Biochemist: How can a small helical protein grip a surface rich in histidines and charges, with little exposed grease? That is the problem at this site on bacterial 6-carboxy-5,6,7,8-tetrahydropterin synthase.

Target: MEDNPKKISITCSLNIHAAHKLYRDDWSQQKNRDVFGHCCDLHGHQYRLEVTIKGGIDPETGMLMNGYALENLVKQNILTQLDHKFLNDHPFFKDRLTTVEWISVWVFDEIKKKLPSPCVLQKVKLWETPDLYAEYEN

Starting 71-residue minibinder: MKIYTESEFFIFALRQFQDYFKNNGLDISGSTPKIVKQLDEITKEKEKEGGLFSEDEAYEYIEEIIEAVLQ

Folding the sequences together gives this model.
Amino acid sequence: MEDNPKKISITCSLNIHAAHKLYRDDWSQQKNRDVFGHCCDLHGHQYRLEVTIKGGIDPETGMLMNGYALENLVKQNILTQLDHKFLNDHPFFKDRLTTVEWISVWVFDEIKKKLPSPCVLQKVKLWETPDLYAEYEN
Amino acid sequence: MKIYTESEFFIFALRQFQDYFKNNGLDISGSTPKIVKQLDEITKEKEKEGGLFSEDEAYEYIEEIIEAVLQ
């Protein structure tokens, strides 16, 4: 029996609400204000997270992955750490700014660790606002 | 009359806390973990009741958190 040649992607979308500030502790308050503007103050976003996986269609189920299983994987590994949290206190951000770019990198790496074979994590897209997102593919 | 979803309340409340501390010459940094924890608790509790905030309720919760954090 030949392997399944069909490749498909599916995307799971969830919202994350988090508080943060863009602030370097090694800079003066004025320098942080000058560089980051109002973003150096405590504020929050409703981020929209899109997680895209790729793989074959299982002939027995007709699915790449159960959509509830993907959603639960993201909730259990990402939302438990970020949703309704102050991001600056998360260990990953000890030495990193809490930019949508760095949040996207962290999310990708965490999901990649947990995603079952043969599913492949294709990309993470994280909307910081309705008009601004970051994507991370590697 | 403004009605807030949980998301709108979370974002609105954080703005109100930052403005309050700034306008009163207070440093929010030490209070931020407690503020965010209280917001999490309130939004979870509110979800049991339908997950919507009237404008009056939103301000009442914000005042309660400020009092709790500063007292």

Structural biologist: Its first helix lies across target H17, A19 and L42, and its second reaches target H84, K85 and F86. All structures and outcomes here are computed, not measured, and may be mistaken.

Biochemist: Each step makes swaps in the best design so far. Does F10→L/L14→V/V36→P outperform the start?

Structural biologist: No, it is predicted to underperform badly, with no reliable placement. F10 covers target H17, A18, A19 and H84, L14 meets target A19, L42 and H43, and V36 meets target K85 and F86. Smaller side chains probably leave gaps, and proline may disrupt helix 2.

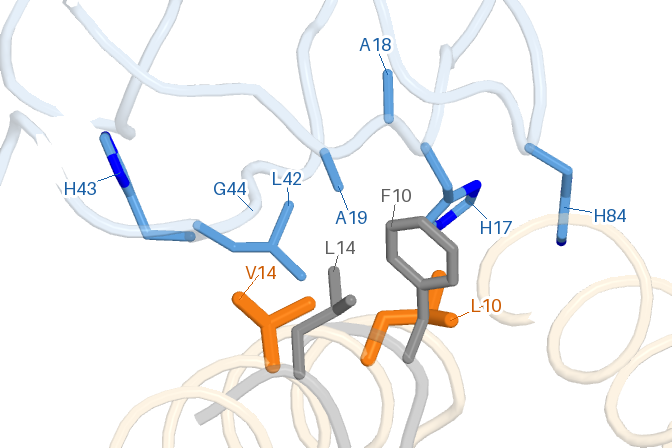
F10→L and L14→V near target H17, A19, L42 and H84, with old side chains gray, new ones orange and target residues blue. The close-ups each come from a single predicted structure, whose polar contacts are dashed; the description keeps to bonds found in a majority of the models.

Biochemist: Does S7→Y/T32→Y cost us anything?

Structural biologist: Yes, much predicted binding is lost, and the docking becomes uncertain. S7 hydrogen-bonds to target H17 and Q46, while T32 rests against target L42 and F86. Neither spot may have room for a ring.

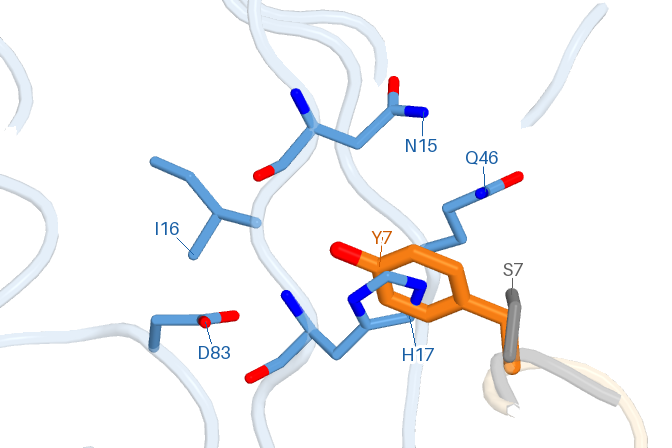
S7→Y, overlaid on the earlier pose, near target H17, Q46 and D83.

Biochemist: How does S7→G/L14→E change binding?

Structural biologist: It sharply erodes predicted binding, leaving no dependable pose. Glycine lacks S7's hydrogen-bonding hydroxyl, and glutamate would put a charge against nonpolar target A19 and L42.

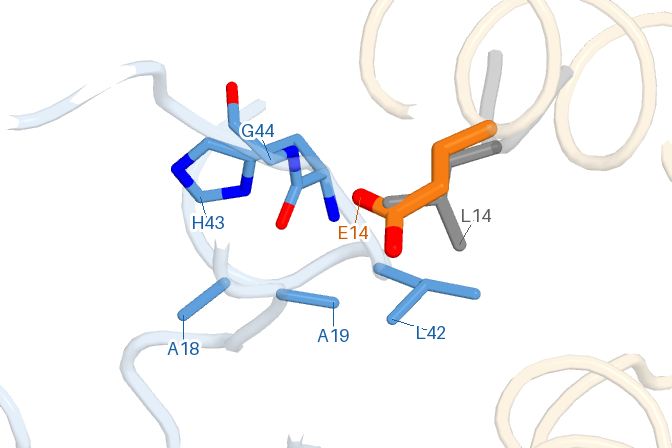
L14→E near target A19, L42 and H43.

Biochemist: Does F10→L/T32→Q beat the start?

Structural biologist: No, it is predicted to fall far short and finds no clear seat. Leucine may not span target H17 and H84 as the ring does, and glutamine brings a long polar group to target L42 and F86.

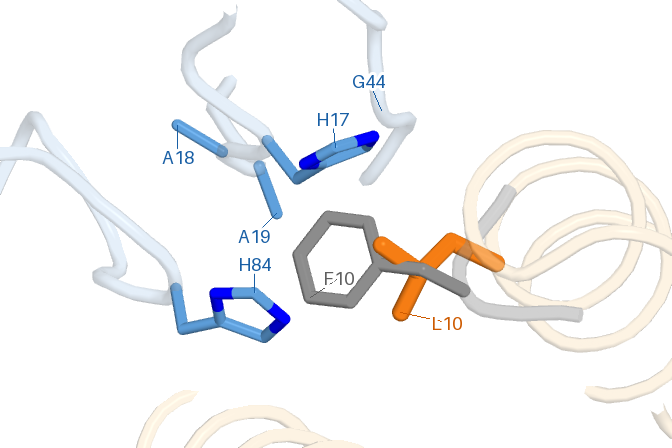
F10→L near target H17, A18, A19 and H84.

Biochemist: Is there a price for Q18→N/V36→A/D40→H?

Structural biologist: Yes, a steep predicted one, with no trustworthy pose. Asparagine may not reach Q18's hydrogen-bond partner, the backbone of target L42. Alanine offers target K85 and F86 less surface, and histidine alters D40's contact with target H84.

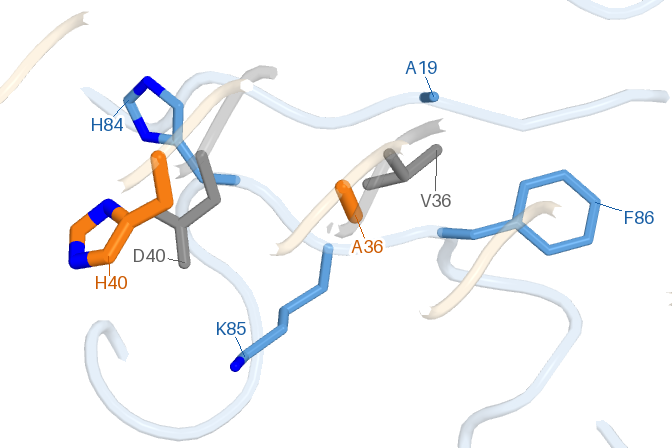
V36→A and D40→H near target H84, K85 and F86.

Biochemist: What does F10→V/T32→F do?

Structural biologist: It weakens predicted binding, and the binder docks differently. The positions trade partners: V10 meets target L42 and F86, while F32 takes target H17, A18 and H84. That suggests the histidine patch attracts an aromatic ring.

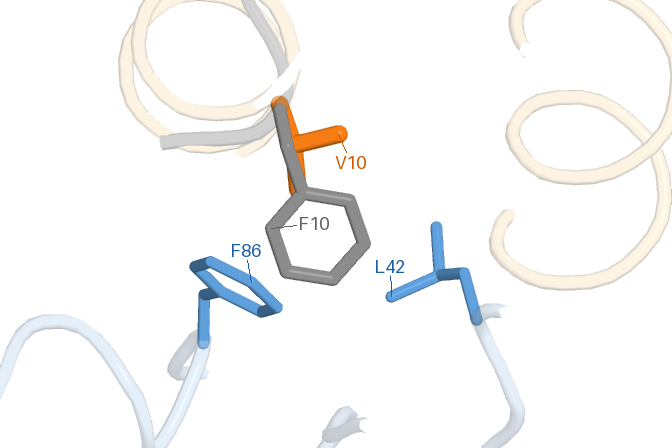
F10→V near target L42 and F86, with the old binder overlaid on the new pose.

Biochemist: Does S7→M/I11→R/L14→S outperform the start?

Structural biologist: No, it is predicted to do far worse, without a settled pose. Methionine cannot reproduce S7's hydrogen bonds, arginine brings charge where I11 meets target H45 and Q46, and serine gives up L14's hydrophobic surface.

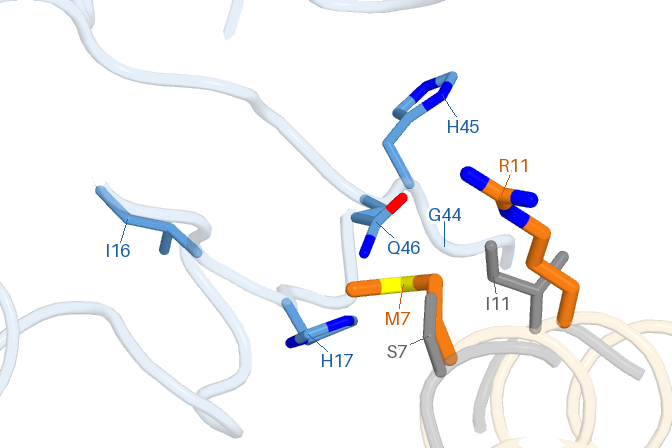
S7→M and I11→R, overlaid on the earlier pose, near target H17, H45 and Q46.

Biochemist: Do we lose anything with L14→Q/Q18→K?

Structural biologist: Yes, predicted binding collapses, along with any credible placement. Lysine might suit target D41, which Q18 touches, but the pair replaces both a greasy contact and an amide hydrogen bond at target L42.

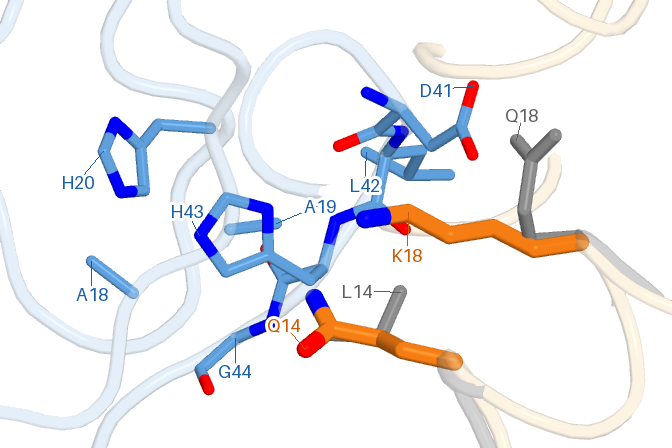
L14→Q and Q18→K, overlaid on the earlier pose, near target A19, D41 and L42.

Biochemist: How does I11→L/A58→V affect binding?

Structural biologist: It boosts predicted binding and becomes the best design so far. L11 lies against target G44 and H45, where isoleucine met H45 and Q46. Moving the branch outward may improve the fit, but position 58, in helix 3 and without steady target contact, could also contribute. The gain comes despite losing the hydrogen bonds from S7 to target Q46 and Q18 to target L42.

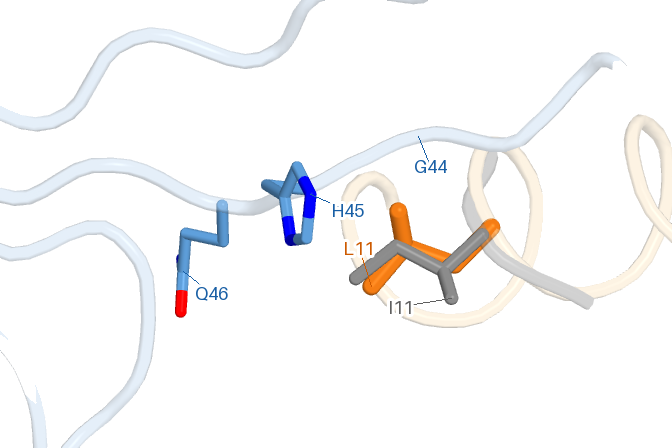
I11→L near target G44, H45 and Q46.

Biochemist: Does F17→I/S29→H outperform that design?

Structural biologist: No, it is predicted to trail far behind. H29 hydrogen-bonds to target K21, which serine only grazes, while Q18 leaves target D41. Neither residue at binder position 17 steadily touches the target. These contacts hardly explain the drop; perhaps F17 supports the binder's fold.

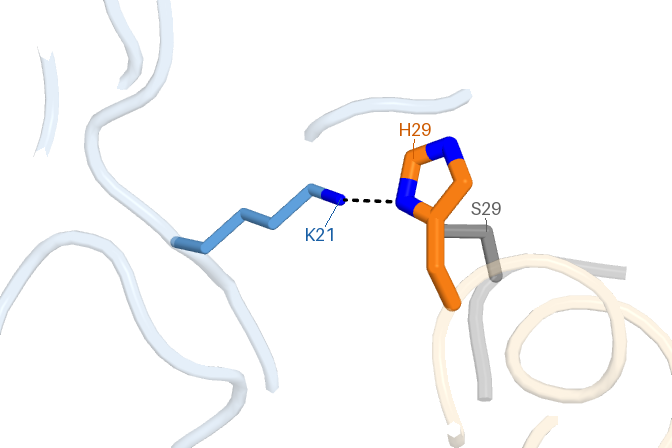
S29→H near target K21.

Biochemist: Does F10→Y/L11→Y/T43→E cost us?

Structural biologist: Yes, heavily, by prediction, and no convincing pose emerges. Tyrosines may crowd F10's seat on target H17, A18 and H84 and L11's on target G44 and H45. Glutamate adds charge where T43 touches target H84.

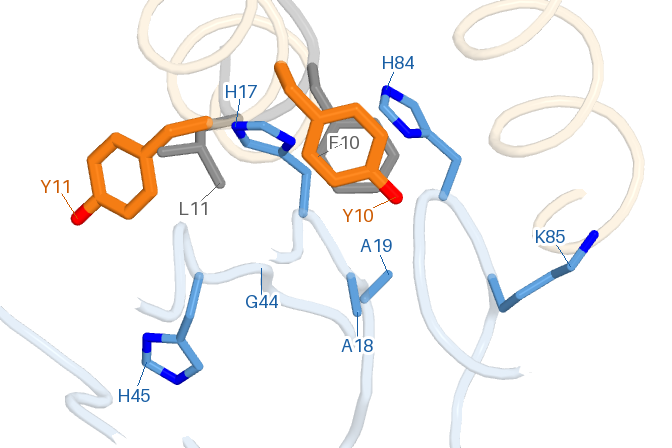
F10→Y and L11→Y near target H17, G44, H45 and H84.

Biochemist: What is the effect of Q18→H/T32→Y?

Structural biologist: Predicted binding erodes severely, and the placement is unresolved. Rigid rings replace Q18 beside target D41 and T32 against target L42 and F86, and either may be hard to accommodate.

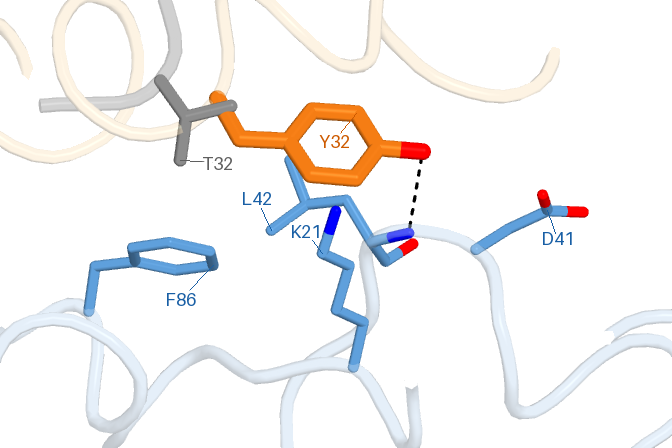
T32→Y near target K21, L42 and F86.

Biochemist: Does F10→R/Q18→E beat the best design so far?

Structural biologist: No, it is predicted to be much weaker, with no firm docking. Arginine puts charge where the ring covers target H17, A18 and H84, and glutamate may repel target D41.

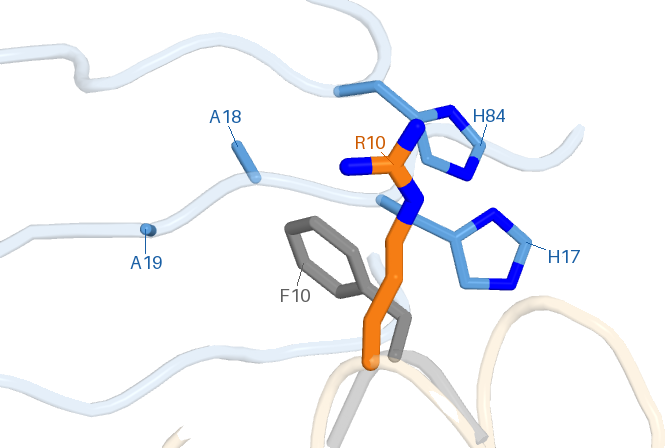
F10→R, overlaid on the earlier pose, near target H17, A18 and H84.

Biochemist: Do we pay for L14→A/Q18→I?

Structural biologist: Yes, with a large predicted loss and an uncertain pose. Alanine probably leaves a hollow against target A19 and L42, and isoleucine offers target D41 nothing polar.

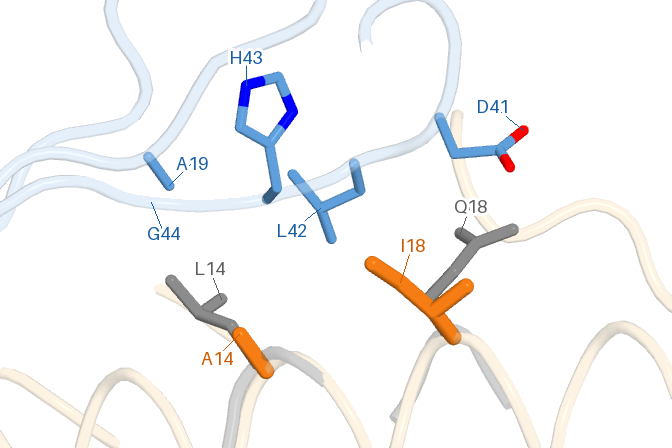
L14→A and Q18→I near target A19, D41 and L42.

Biochemist: How does S7→D/T32→S/T43→I change binding?

Structural biologist: It strengthens predicted binding, and we carry all three forward. D7 keeps the hydrogen bond to target H17 and adds one to target H84, despite the like charge of nearby target D83. A short carboxylate plausibly suits two histidines. S32 still meets target L42 and F86, and I43 still meets target H84.

Elsewhere, F10 gains target A19, L11 gains target H17, and D27 hydrogen-bonds to target Q29, while Q18 leaves target D41 and D40 leaves target H84. No single swap can claim the credit.

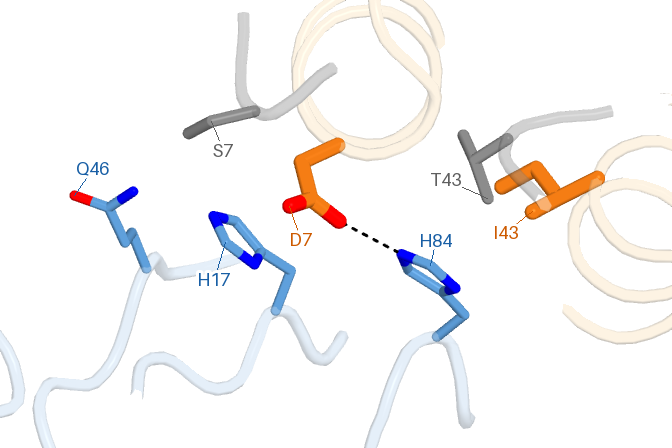
S7→D and T43→I near target H17, Q46 and H84.

Biochemist: Does I28→V/S29→T/I43→F outperform that?

Structural biologist: No, it underperforms greatly in the predictions. The shorter loop residue V28 loses target D41 and L42. T29 touches target K21 and Y23, hydrogen-bonding to the lysine through backbone, and F43 keeps target H84. V36 leaves target A19 and D40 stops packing against target K85, so helix 2 may sit less snugly.

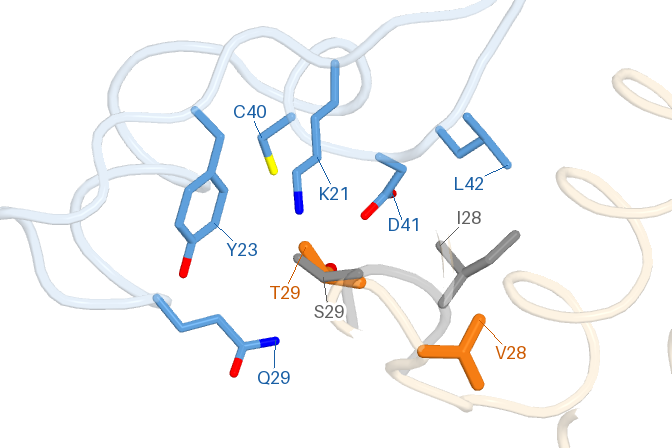
S29→T and I28→V near target K21, Y23, D41 and L42.

Biochemist: Does Q18→Y/I35→E/D40→N cost anything?

Structural biologist: Yes, a great deal of predicted binding. Y18 reaches target H38 and D41, where glutamine merely brushes target L42. But N40 trades a salt bridge with target K85 for a hydrogen bond to the backbone of target H84. E35 sets a charge against target L42, which also loses binder I28. The new contacts apparently cannot compensate.

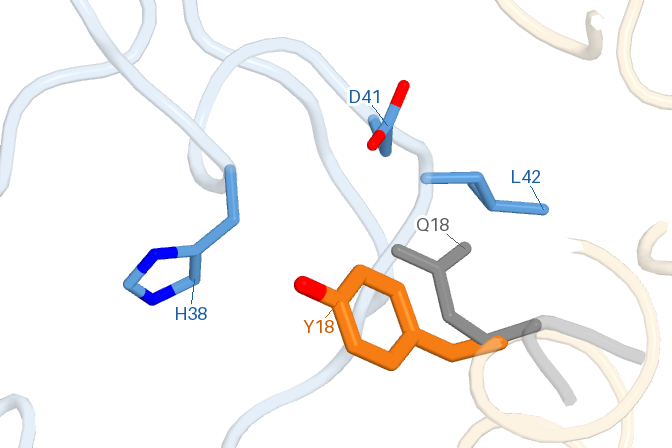
Q18→Y near target H38, D41 and L42.

Biochemist: What does E6→V/S29→H do to binding?

Structural biologist: It raises predicted binding, and both swaps stay. Serine hydrogen-bonds to target K21; histidine, able to donate and accept, bonds to target K21 and D41 and nestles against target Y23, Q29, C40 and D41. Binder D27 also loses its unfavorable closeness to target D41. Position 6 only skims target H84 either way.

H29 is the likelier contributor, yet it fared badly alongside F17→I in an earlier design, so either that partner or the background probably matters.

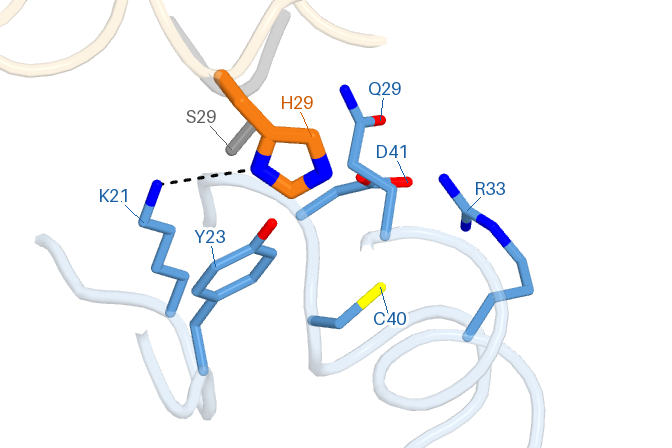
S29→H near target K21, Y23, Q29, C40 and D41.

Biochemist: Does L14→P/D40→Q outperform the best design so far?

Structural biologist: No, it is predicted to do much worse. P14 touches target H43 instead of A19 and L42, and may distort helix 1. Q40 exchanges the salt bridge with target K85 for a hydrogen bond to the backbone of target H84. H29 also loses its bond to target D41, and V36 leaves target A19 and K85.

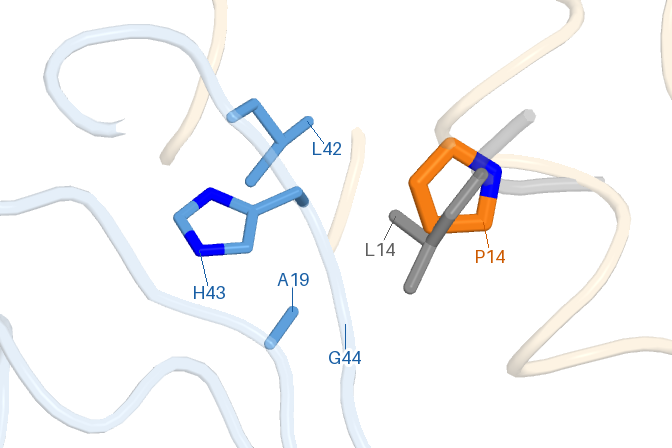
L14→P near target A19, L42 and H43.

Biochemist: Which design is best overall?

Structural biologist: The one carrying E6→V/S7→D/I11→L/S29→H/T32→S/T43→I/A58→V. It is predicted to bind far better than the start, with a confidently modelled interface.

Final design: MKIYTVDEFFLFALRQFQDYFKNNGLDIHGSSPKIVKQLDEIIKEKEKEGGLFSEDEVYEYIEEIIEAVLQ

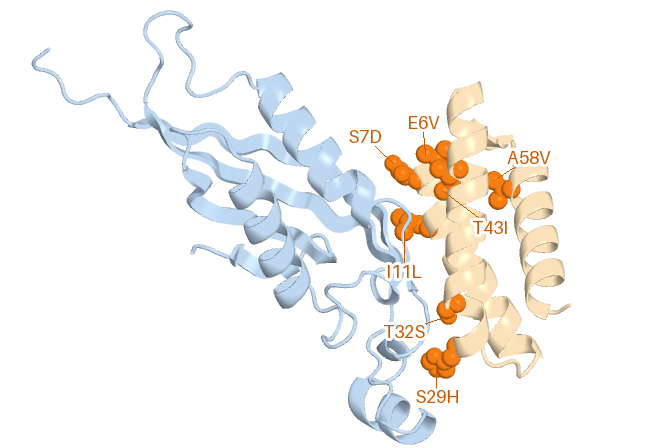
The final complex, with the target pale blue, the binder pale orange and side chains that differ from the start as orange spheres.

Biochemist: So what does this target want?

Structural biologist: The predictions favor a hydrophobic center: F10 across target H17, A18, A19 and H84, L11 on target G44 and H45, and L14 on target A19 and L42. I28, I35 and V36 further surround target L42, a small serine at 32 fits against target L42 and F86, and I43 covers target H84.

Around that center, they favor matched polar groups: D7 between target H17 and H84, Q18 at the backbone of target L42, H29 between target K21 and D41, and D40 paired with target K85.

They disfavor replacing F10, L14 or Q18, bulk at 7 or 32, proline within the helices and losing the charge at 40. Because the swaps always come in groups, these preferences remain inferences.